# Nanobody substitutions at a loop-rich site on a CopC domain-containing protein

A loop phenylalanine offered a large aromatic surface at the site studied on a CopC domain-containing protein from Telmatospirillum. Nearby ran a stretch of charged and hydrophobic residues. All structures and effects on binding described here were computed rather than measured.

Target sequence: MSIPRLPGFWLAIATAVLCLSWSSRAAMAKDRLDLRSSDPAAEAVVETSPSEVVLTFSAPVEPAYSFIAVLDGNGRRIDVGHMERDKTRAAVVHVPLFAKAQGPCLVNWRMVGREGQSANGSFSFVVAR

Starting nanobody: QVQLVESGGGVVQAGGSLRLSCAASGSTSNIYAMAWYRQAPGNVRRLVAAILVESGETNYEDSVRGRFTISRDNAENTVSLQMNSLKPEDTAIYYCNVGLDLDIRRGLAASWGQGTQVTVSS

A model of the two together, with the target as the first chain:
Amino acid sequence: MSIPRLPGFWLAIATAVLCLSWSSRAAMAKDRLDLRSSDPAAEAVVETSPSEVVLTFSAPVEPAYSFIAVLDGNGRRIDVGHMERDKTRAAVVHVPLFAKAQGPCLVNWRMVGREGQSANGSFSFVVAR
Amino acid sequence: QVQLVESGGGVVQAGGSLRLSCAASGSTSNIYAMAWYRQAPGNVRRLVAAILVESGETNYEDSVRGRFTISRDNAENTVSLQMNSLKPEDTAIYYCNVGLDLDIRRGLAASWGQGTQVTVSS
């Protein structure tokens, strides 16, 4: 049994205990549904209008009970009113865009997770042109 | 409160053509987009083609671009999908649906219709 003689051994044990405590609290609550990332990223400036917006959530989602709208700088909807679940990643949705965007774009979302949790939010990105 | 009725499916040989039609009725005043989707066995339903009501702008999934054409009838809330150069991998149930211009709190899509089967034999 090799026990490190450095203080790092005890720090590692304390860190593991804190991580376990954090994980246990998260496990006792339903998995929170948060937007983890997007493409375009929030506040991004992109050179050309994207063909889709991709949203990645912290938990699996149910598109059938969820809503996303993408608005261009003139307040027009540029999405098609539906989202597509990623083929292999249950927490990822693809939102196809139809019209070319110009200037600031707003993404509004309300998402329902598979465990029945819900969340909403918004973010923006800019198409520079 | 939008009813969708798909038609025009059938069995066709590879290289053949079909034209699908979809009629939307009921509370149609908030439709801003009309679209075709397909669902192959064991897969999720995917967007194939869509058309924006106001601008007439269209978009297509890459695998059908140049082979499929979506069009909208000005006189009615109908949308058609002309499918040319059909391949066995186009075999699926085809559904139409609409995008509704509703606020985020009401964020409801129209209910799906029964769809229409397209089978492409090799």
């Amino acid at each position: 049994m090799s026990i490190p003689r450095l203080p790092g051994f005890w720090l590692a044990i304390a860190t593991a205990v804190l991580c376990l405590s954090w994980s246990s609290r998260a496990a006792m609550a339903k998995d929170r549904l948060d937007l983890r990332s997007s493409d375009p990223a929030a506040e991004a400036v992109v050179e050309t209008s994207p063909s889709e917006v991709v949203l990645t959530f912290s938990a699996p989602v149910e598109p059938a009970y969820s809503f996303i709208a993408v608005l261009d700088g003139n307040g027009r909807r540029i999405d098609v009113g539906h989202m597509e679940r990623d083929k292999t990643r249950a927490a990822v949705v693809h939102v196809p865009l139809f019209a070319k965007a110009q200037g600031p774009c707003l993404v509004n979302w309300r998402m329902v997770g598979r465990e029945g949790q819900s969340a909403n939010g918004s973010f923006s990105f800019v198409v520079a042109r | 409160q939008v009813q969708l009725v798909e038609s025009g499916g059938g069995v066709v040989q590879a290289g053949g053509s079909l034209r699908l039609s979809c009629a939307a009725s009921g509370s149609t005043s908030n439709i801003y987009a009309m679209a075709w989707y397909r669902q192959a066995p064991g897969n999720v339903r995917r967007l194939v083609a869509a058309i924006l009501v106001e601008s007439g702008e269209t978009n297509y999934e890459d695998s059908v671009r140049g082979r499929f054409t979506i069009s909208r009838d000005n006189a009615e809330n109908t949308v058609s999908l002309q499918m040319n150069s059909l391949k066995p991998e186009d075999t699926a149930i085809y559904y139409c649906n609409v995008g509704l211009d509703l606020d985020i709190r009401r964020g409801l899509a129209a209910s799906w219709g029964q769809g229409t089967q397209v089978t492409v034999s090799s």

Residues were numbered sequentially along each chain, not by an antibody scheme. Initially, binder A50, L52 and N59 in CDR2 surrounded that phenylalanine, target F98. Binder Y32 in CDR1 lay against target R77, hydrogen-bonding to it and to the backbone of D79 and G81. Framework L47 covered target V80 and P96, while CDR3 reached target residues including F67 and H82. Each trial modified the best design so far, termed the baseline.

1. Y32W/R106S ranked lower than the starting design. No reliable pose emerged, so the new contacts were unknown. Binder R106 in CDR3 had lacked a steady partner, making the loss of the Y32 hydroxyl the likelier cause.

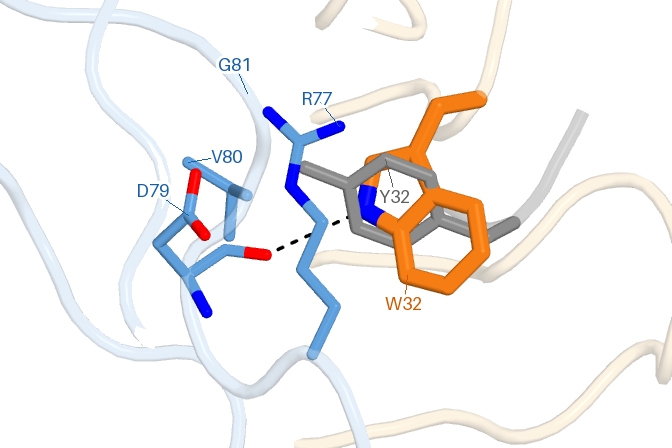
Y32W beside target R77, D79, V80 and G81, with the old side chain gray, the new one orange and target residues blue. Each close-up shows one of several predicted models, with close polar atoms joined by dashes; a bond that most other predictions lack is treated as absent in the text.

2. L52R/R106S was predicted to bind more tightly and became the baseline. Like leucine, binder R52 rested on target F98, but it also hydrogen-bonded to the R77 backbone. Binder S106 stayed unengaged, and extra packing appeared at target V80, G81 and F98. Arginine's hydrocarbon stem and polar tip plausibly suited this spot, although L52R was not tested alone.

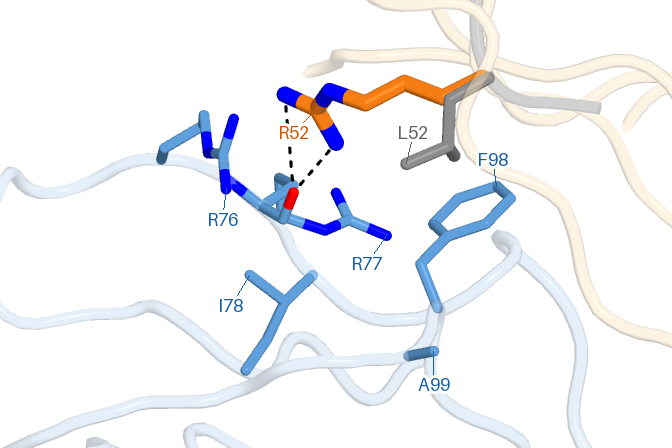
L52R near target R76, R77, I78 and F98.

3. Y32D/R52M ranked far lower and could not be placed confidently. Aspartate probably lacked the reach and packing surface of tyrosine at target R77, while methionine could not donate arginine's hydrogen bond to that residue's backbone.

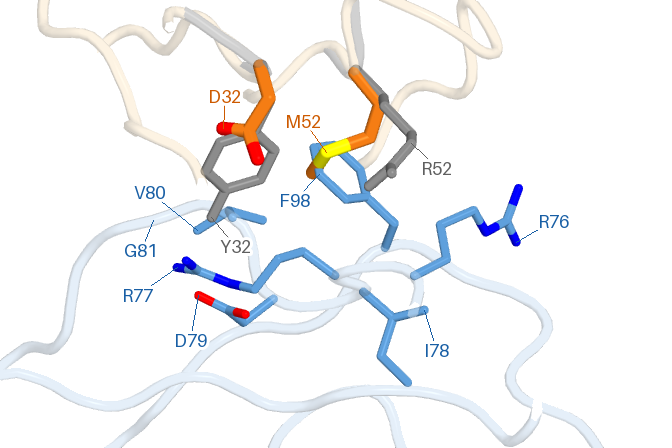
Y32D/R52M laid onto the baseline pose, with target R77, D79, G81 and F98.

4. A33P/N59Y/N97A was predicted to impair binding severely, and its pose was uncertain. In the baseline, binder A33 touched target F98, binder N59 hydrogen-bonded to the target L97 backbone, and binder N97 to target H82. Proline's rigidity, tyrosine's bulk or alanine's missing amide could each have been responsible.

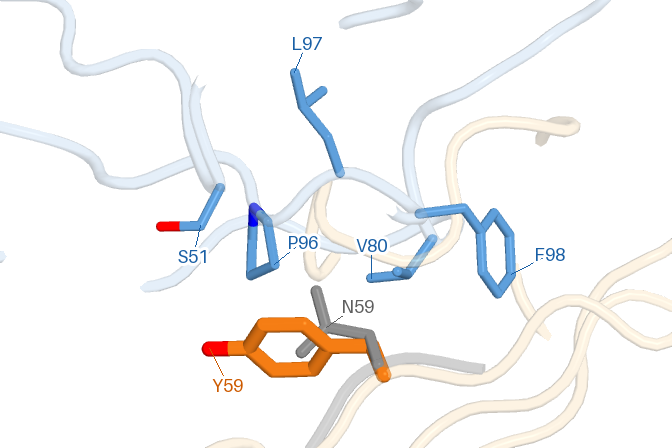
N59Y superimposed on the baseline pose near target S51, V80, L97 and F98.

5. With G99A/G107N the modelled interaction got stronger, and both CDR3 substitutions were kept. Binder A99 only grazed the target, as glycine had, and N107 newly brushed target F67. Binder L47 gained packing on target H82, and N59 on target V80, but binder N97 lost its hold on H82. The contacts gave no clear explanation; replacing glycines may have steadied the loop.

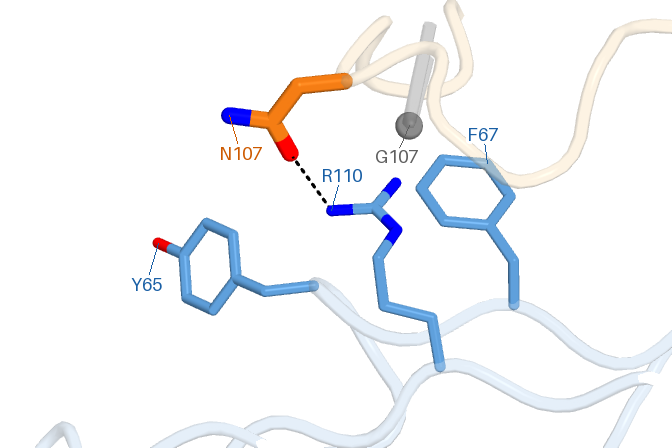
G107N with target Y65, F67 and R110.

6. A33S/L100S/L102D ranked higher and was carried forward. Binder S33 retained alanine's contact with target F98 and added a hydrogen bond to the V80 backbone, suggesting that a small hydroxyl suited this space. CDR3 positions 100 and 102 still made little or no contact, but binder N107 now settled against target F67 and bonded to the I68 backbone. The individual contributions were not separated.

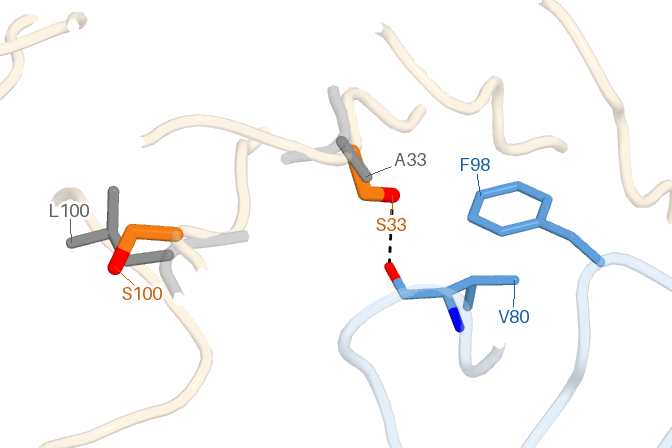
A33S and L100S with target V80 and F98.

7. Y32H/A99G was predicted to bind much more weakly. Histidine stayed against target R77 but lost tyrosine's hydrogen bonds to R77, D79 and G81, perhaps through its shorter reach. Binder position 99 also gave up its faint contacts, and binder R52 approached the like charge of target R76.

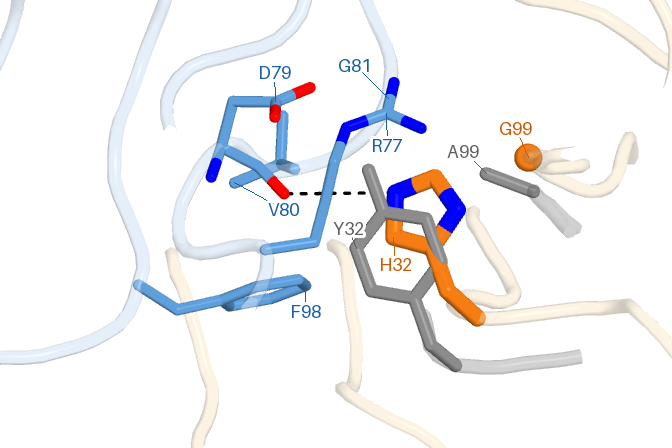
Y32H/A99G beside target R77, D79, V80 and G81.

8. The modelled interaction got weaker with Y32L/N107S. Leucine preserved packing on target R77 without any of tyrosine's hydrogen bonds. Serine, shorter than asparagine, lost target F67 and the I68 backbone and merely skimmed G81. Either loss could have mattered.

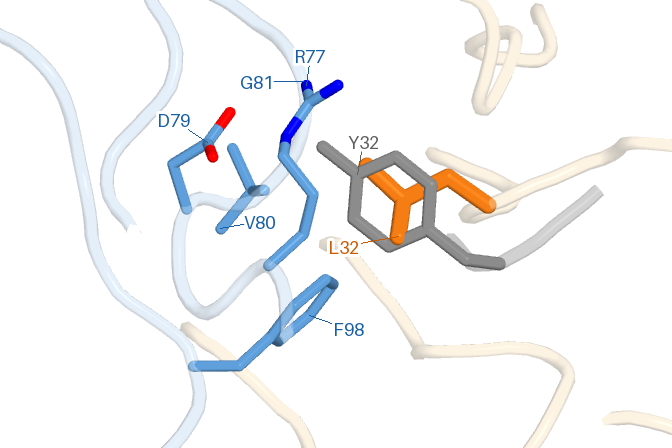
Y32L near target R77, D79, V80 and G81.

9. Y32F/R52K/T58S ranked lower. Binder K52 reproduced arginine's contacts, and position 58 remained peripheral. Binder F32 lay against target R77, V80 and G81 without hydrogen bonding, which pointed to the missing hydroxyl, although binder N107 also lost its contacts.

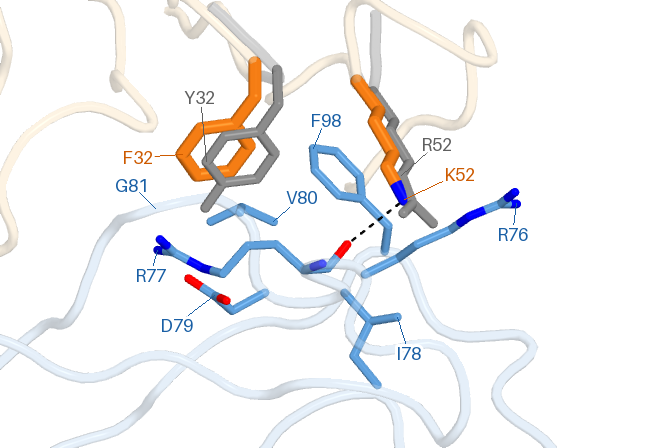
Y32F and R52K among target R77, D79, G81 and F98.

10. A50M/N59W/R105Y was predicted to impair binding greatly and yielded no dependable pose. Binder A50 had fitted against target V80 and F98, and binder N59 had bonded to the backbone of target S51 and L97. Larger residues may have crowded this patch. Binder R105 had only brushed target F67.

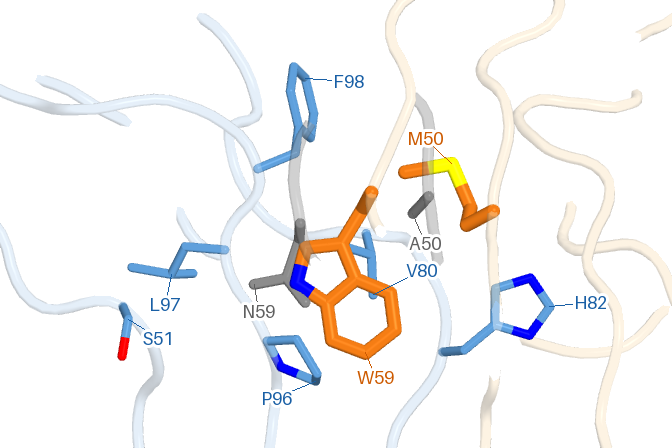
N59W and A50M laid onto the baseline pose, with target S51, V80, L97 and F98.

11. Y32Q/I51F ranked far lower, with its placement unresolved. Glutamine can form hydrogen bonds but lacks the rigid ring that had lain on target R77. Binder I51 had scarcely met target F98, so phenylalanine may instead have disturbed the nanobody's own packing.

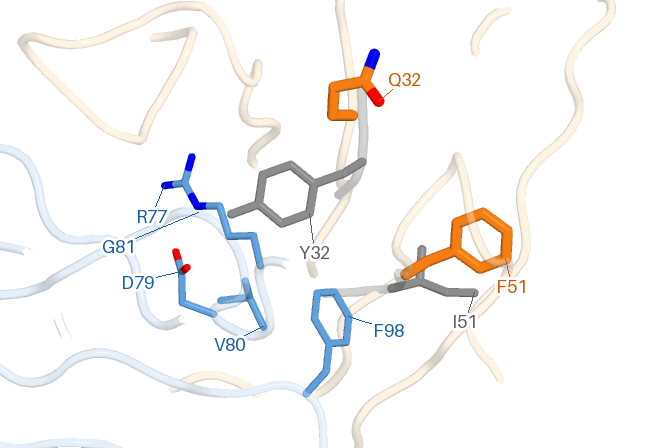
Y32Q/I51F superimposed on the baseline pose near target R77, D79 and F98.

12. A50G/E54D/N107I left predicted binding about the same and was not adopted. Glycine loosened the packing on target V80 and F98, and binder position 54 lost a marginal contact with target R76. Isoleucine kept target F67 but not the I68 backbone bond. New packing by binder L47 on target V80, and binder N97 on target H82, may have compensated.

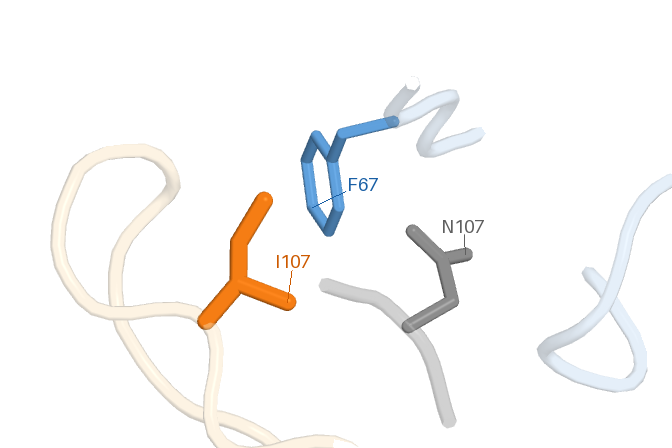
N107I beside target F67, with the old binder laid onto the new pose.

13. With E57L/A99G the modelled interaction got much weaker. Binder L57 still met target F98 but no longer K100, whose positive charge may have favored glutamate. Binder position 99 remained marginal. These modest changes did not fully explain the drop; A99G, shared with trial 7, may have loosened CDR3.

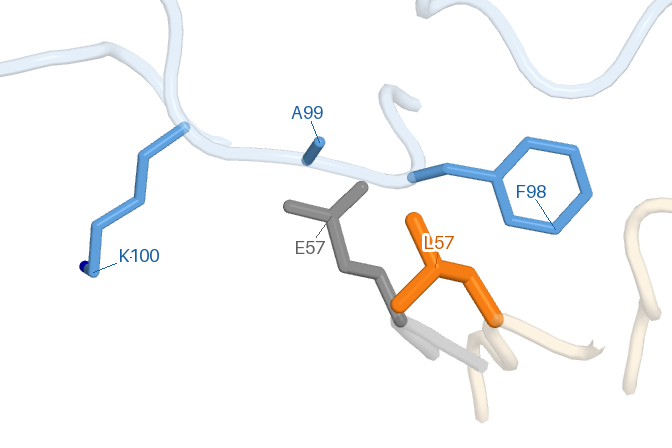
E57L with target F98, A99 and K100.

14. Y32E/T58Y was predicted to bind far more weakly, and no trustworthy pose was obtained. Glutamate removed the ring and would have brought negative charge near target D79. Binder T58 had hardly touched target F98, leaving the effect of its enlargement unclear.

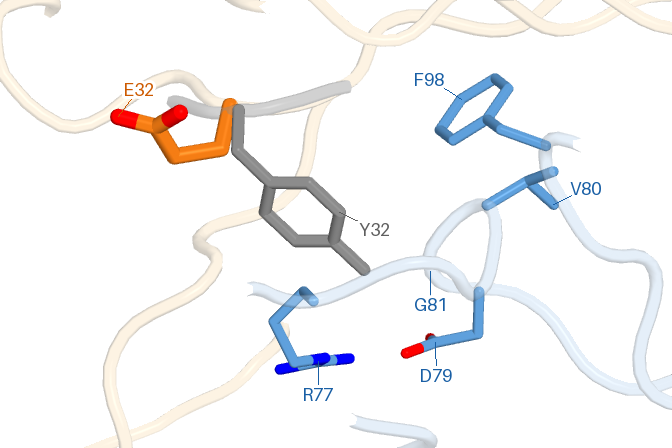
Y32E laid onto the baseline pose beside target R77, D79 and G81.

15. Y32H/R52W ranked far lower and gave no convincing pose. Both original residues had hydrogen-bonded to target R77. Histidine had failed to do so in trial 7, and rigid tryptophan was perhaps unable to bridge target F98 and the R77 backbone as arginine and lysine had.

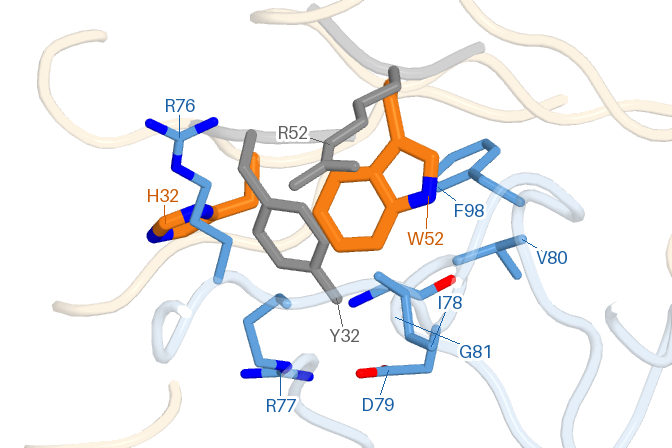
Y32H/R52W superimposed on the baseline pose near target R76, R77, D79 and F98.

16. Y32W/S100L was predicted to impair binding. Tryptophan spread across target R77, D79, V80 and G81 but formed none of tyrosine's hydrogen bonds, suggesting that broader packing could not replace them. Binder L100 lost serine's faint contact with target R77, and binder N107 its bond to the target I68 backbone.

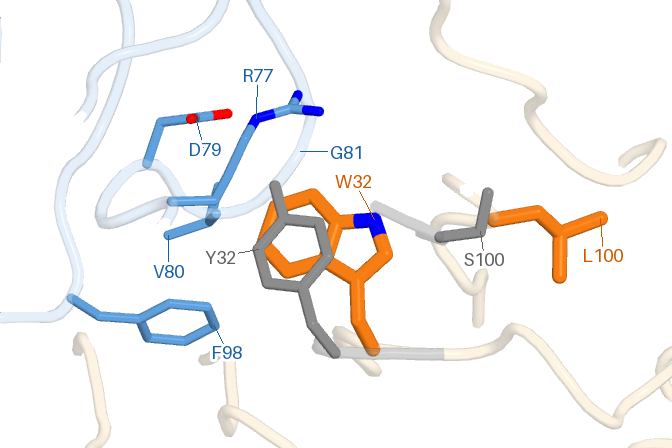
Y32W/S100L with target R77, D79, V80 and G81.

The best design came from trial 6 and carried A33S/L52R/G99A/L100S/L102D/R106S/G107N. It ranked far higher than the start, with a confidently predicted interface.

Final nanobody: QVQLVESGGGVVQAGGSLRLSCAASGSTSNIYSMAWYRQAPGNVRRLVAAIRVESGETNYEDSVRGRFTISRDNAENTVSLQMNSLKPEDTAIYYCNVASDDDIRSNLAASWGQGTQVTVSS

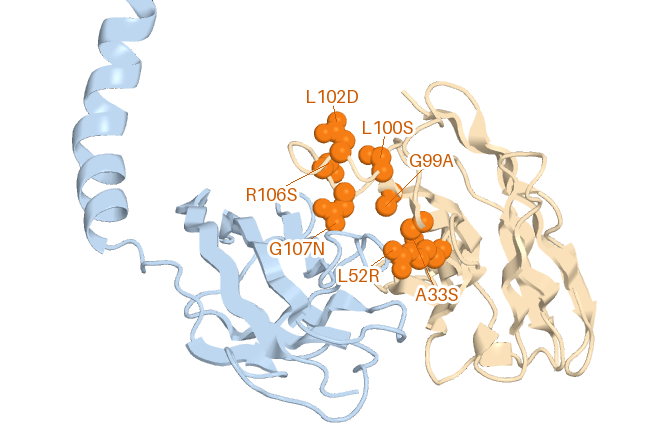
The final complex, with the target pale blue, the binder pale orange and side chains differing from the start as orange spheres.

Overall, the predictions favored a binder that surrounded target F98 and V80 while hydrogen-bonding to the nearby backbone. At binder position 32 this meant tyrosine, combining a ring with a hydroxyl; every variant replacing it ranked lower, although none changed it alone. The preferred design had small residues at 33 (serine) and 50 (alanine), a long hydrogen-bond donor at 52, glutamate at 57 near target K100, and asparagine at 59. Binder N107 engaged target F67 and I68, though isoleucine appeared tolerable there. Unchanged framework residues completed the interface: Y37 on target H82, R46 in a salt bridge with target E84, and L47 on target P96. With the caution that substitutions always came in groups, the predictions argued against replacing Y32, especially with acids, histidine or glutamine, against bulky replacements at 50, 52 or 59, and against losing E57 or restoring glycine at binder position 99.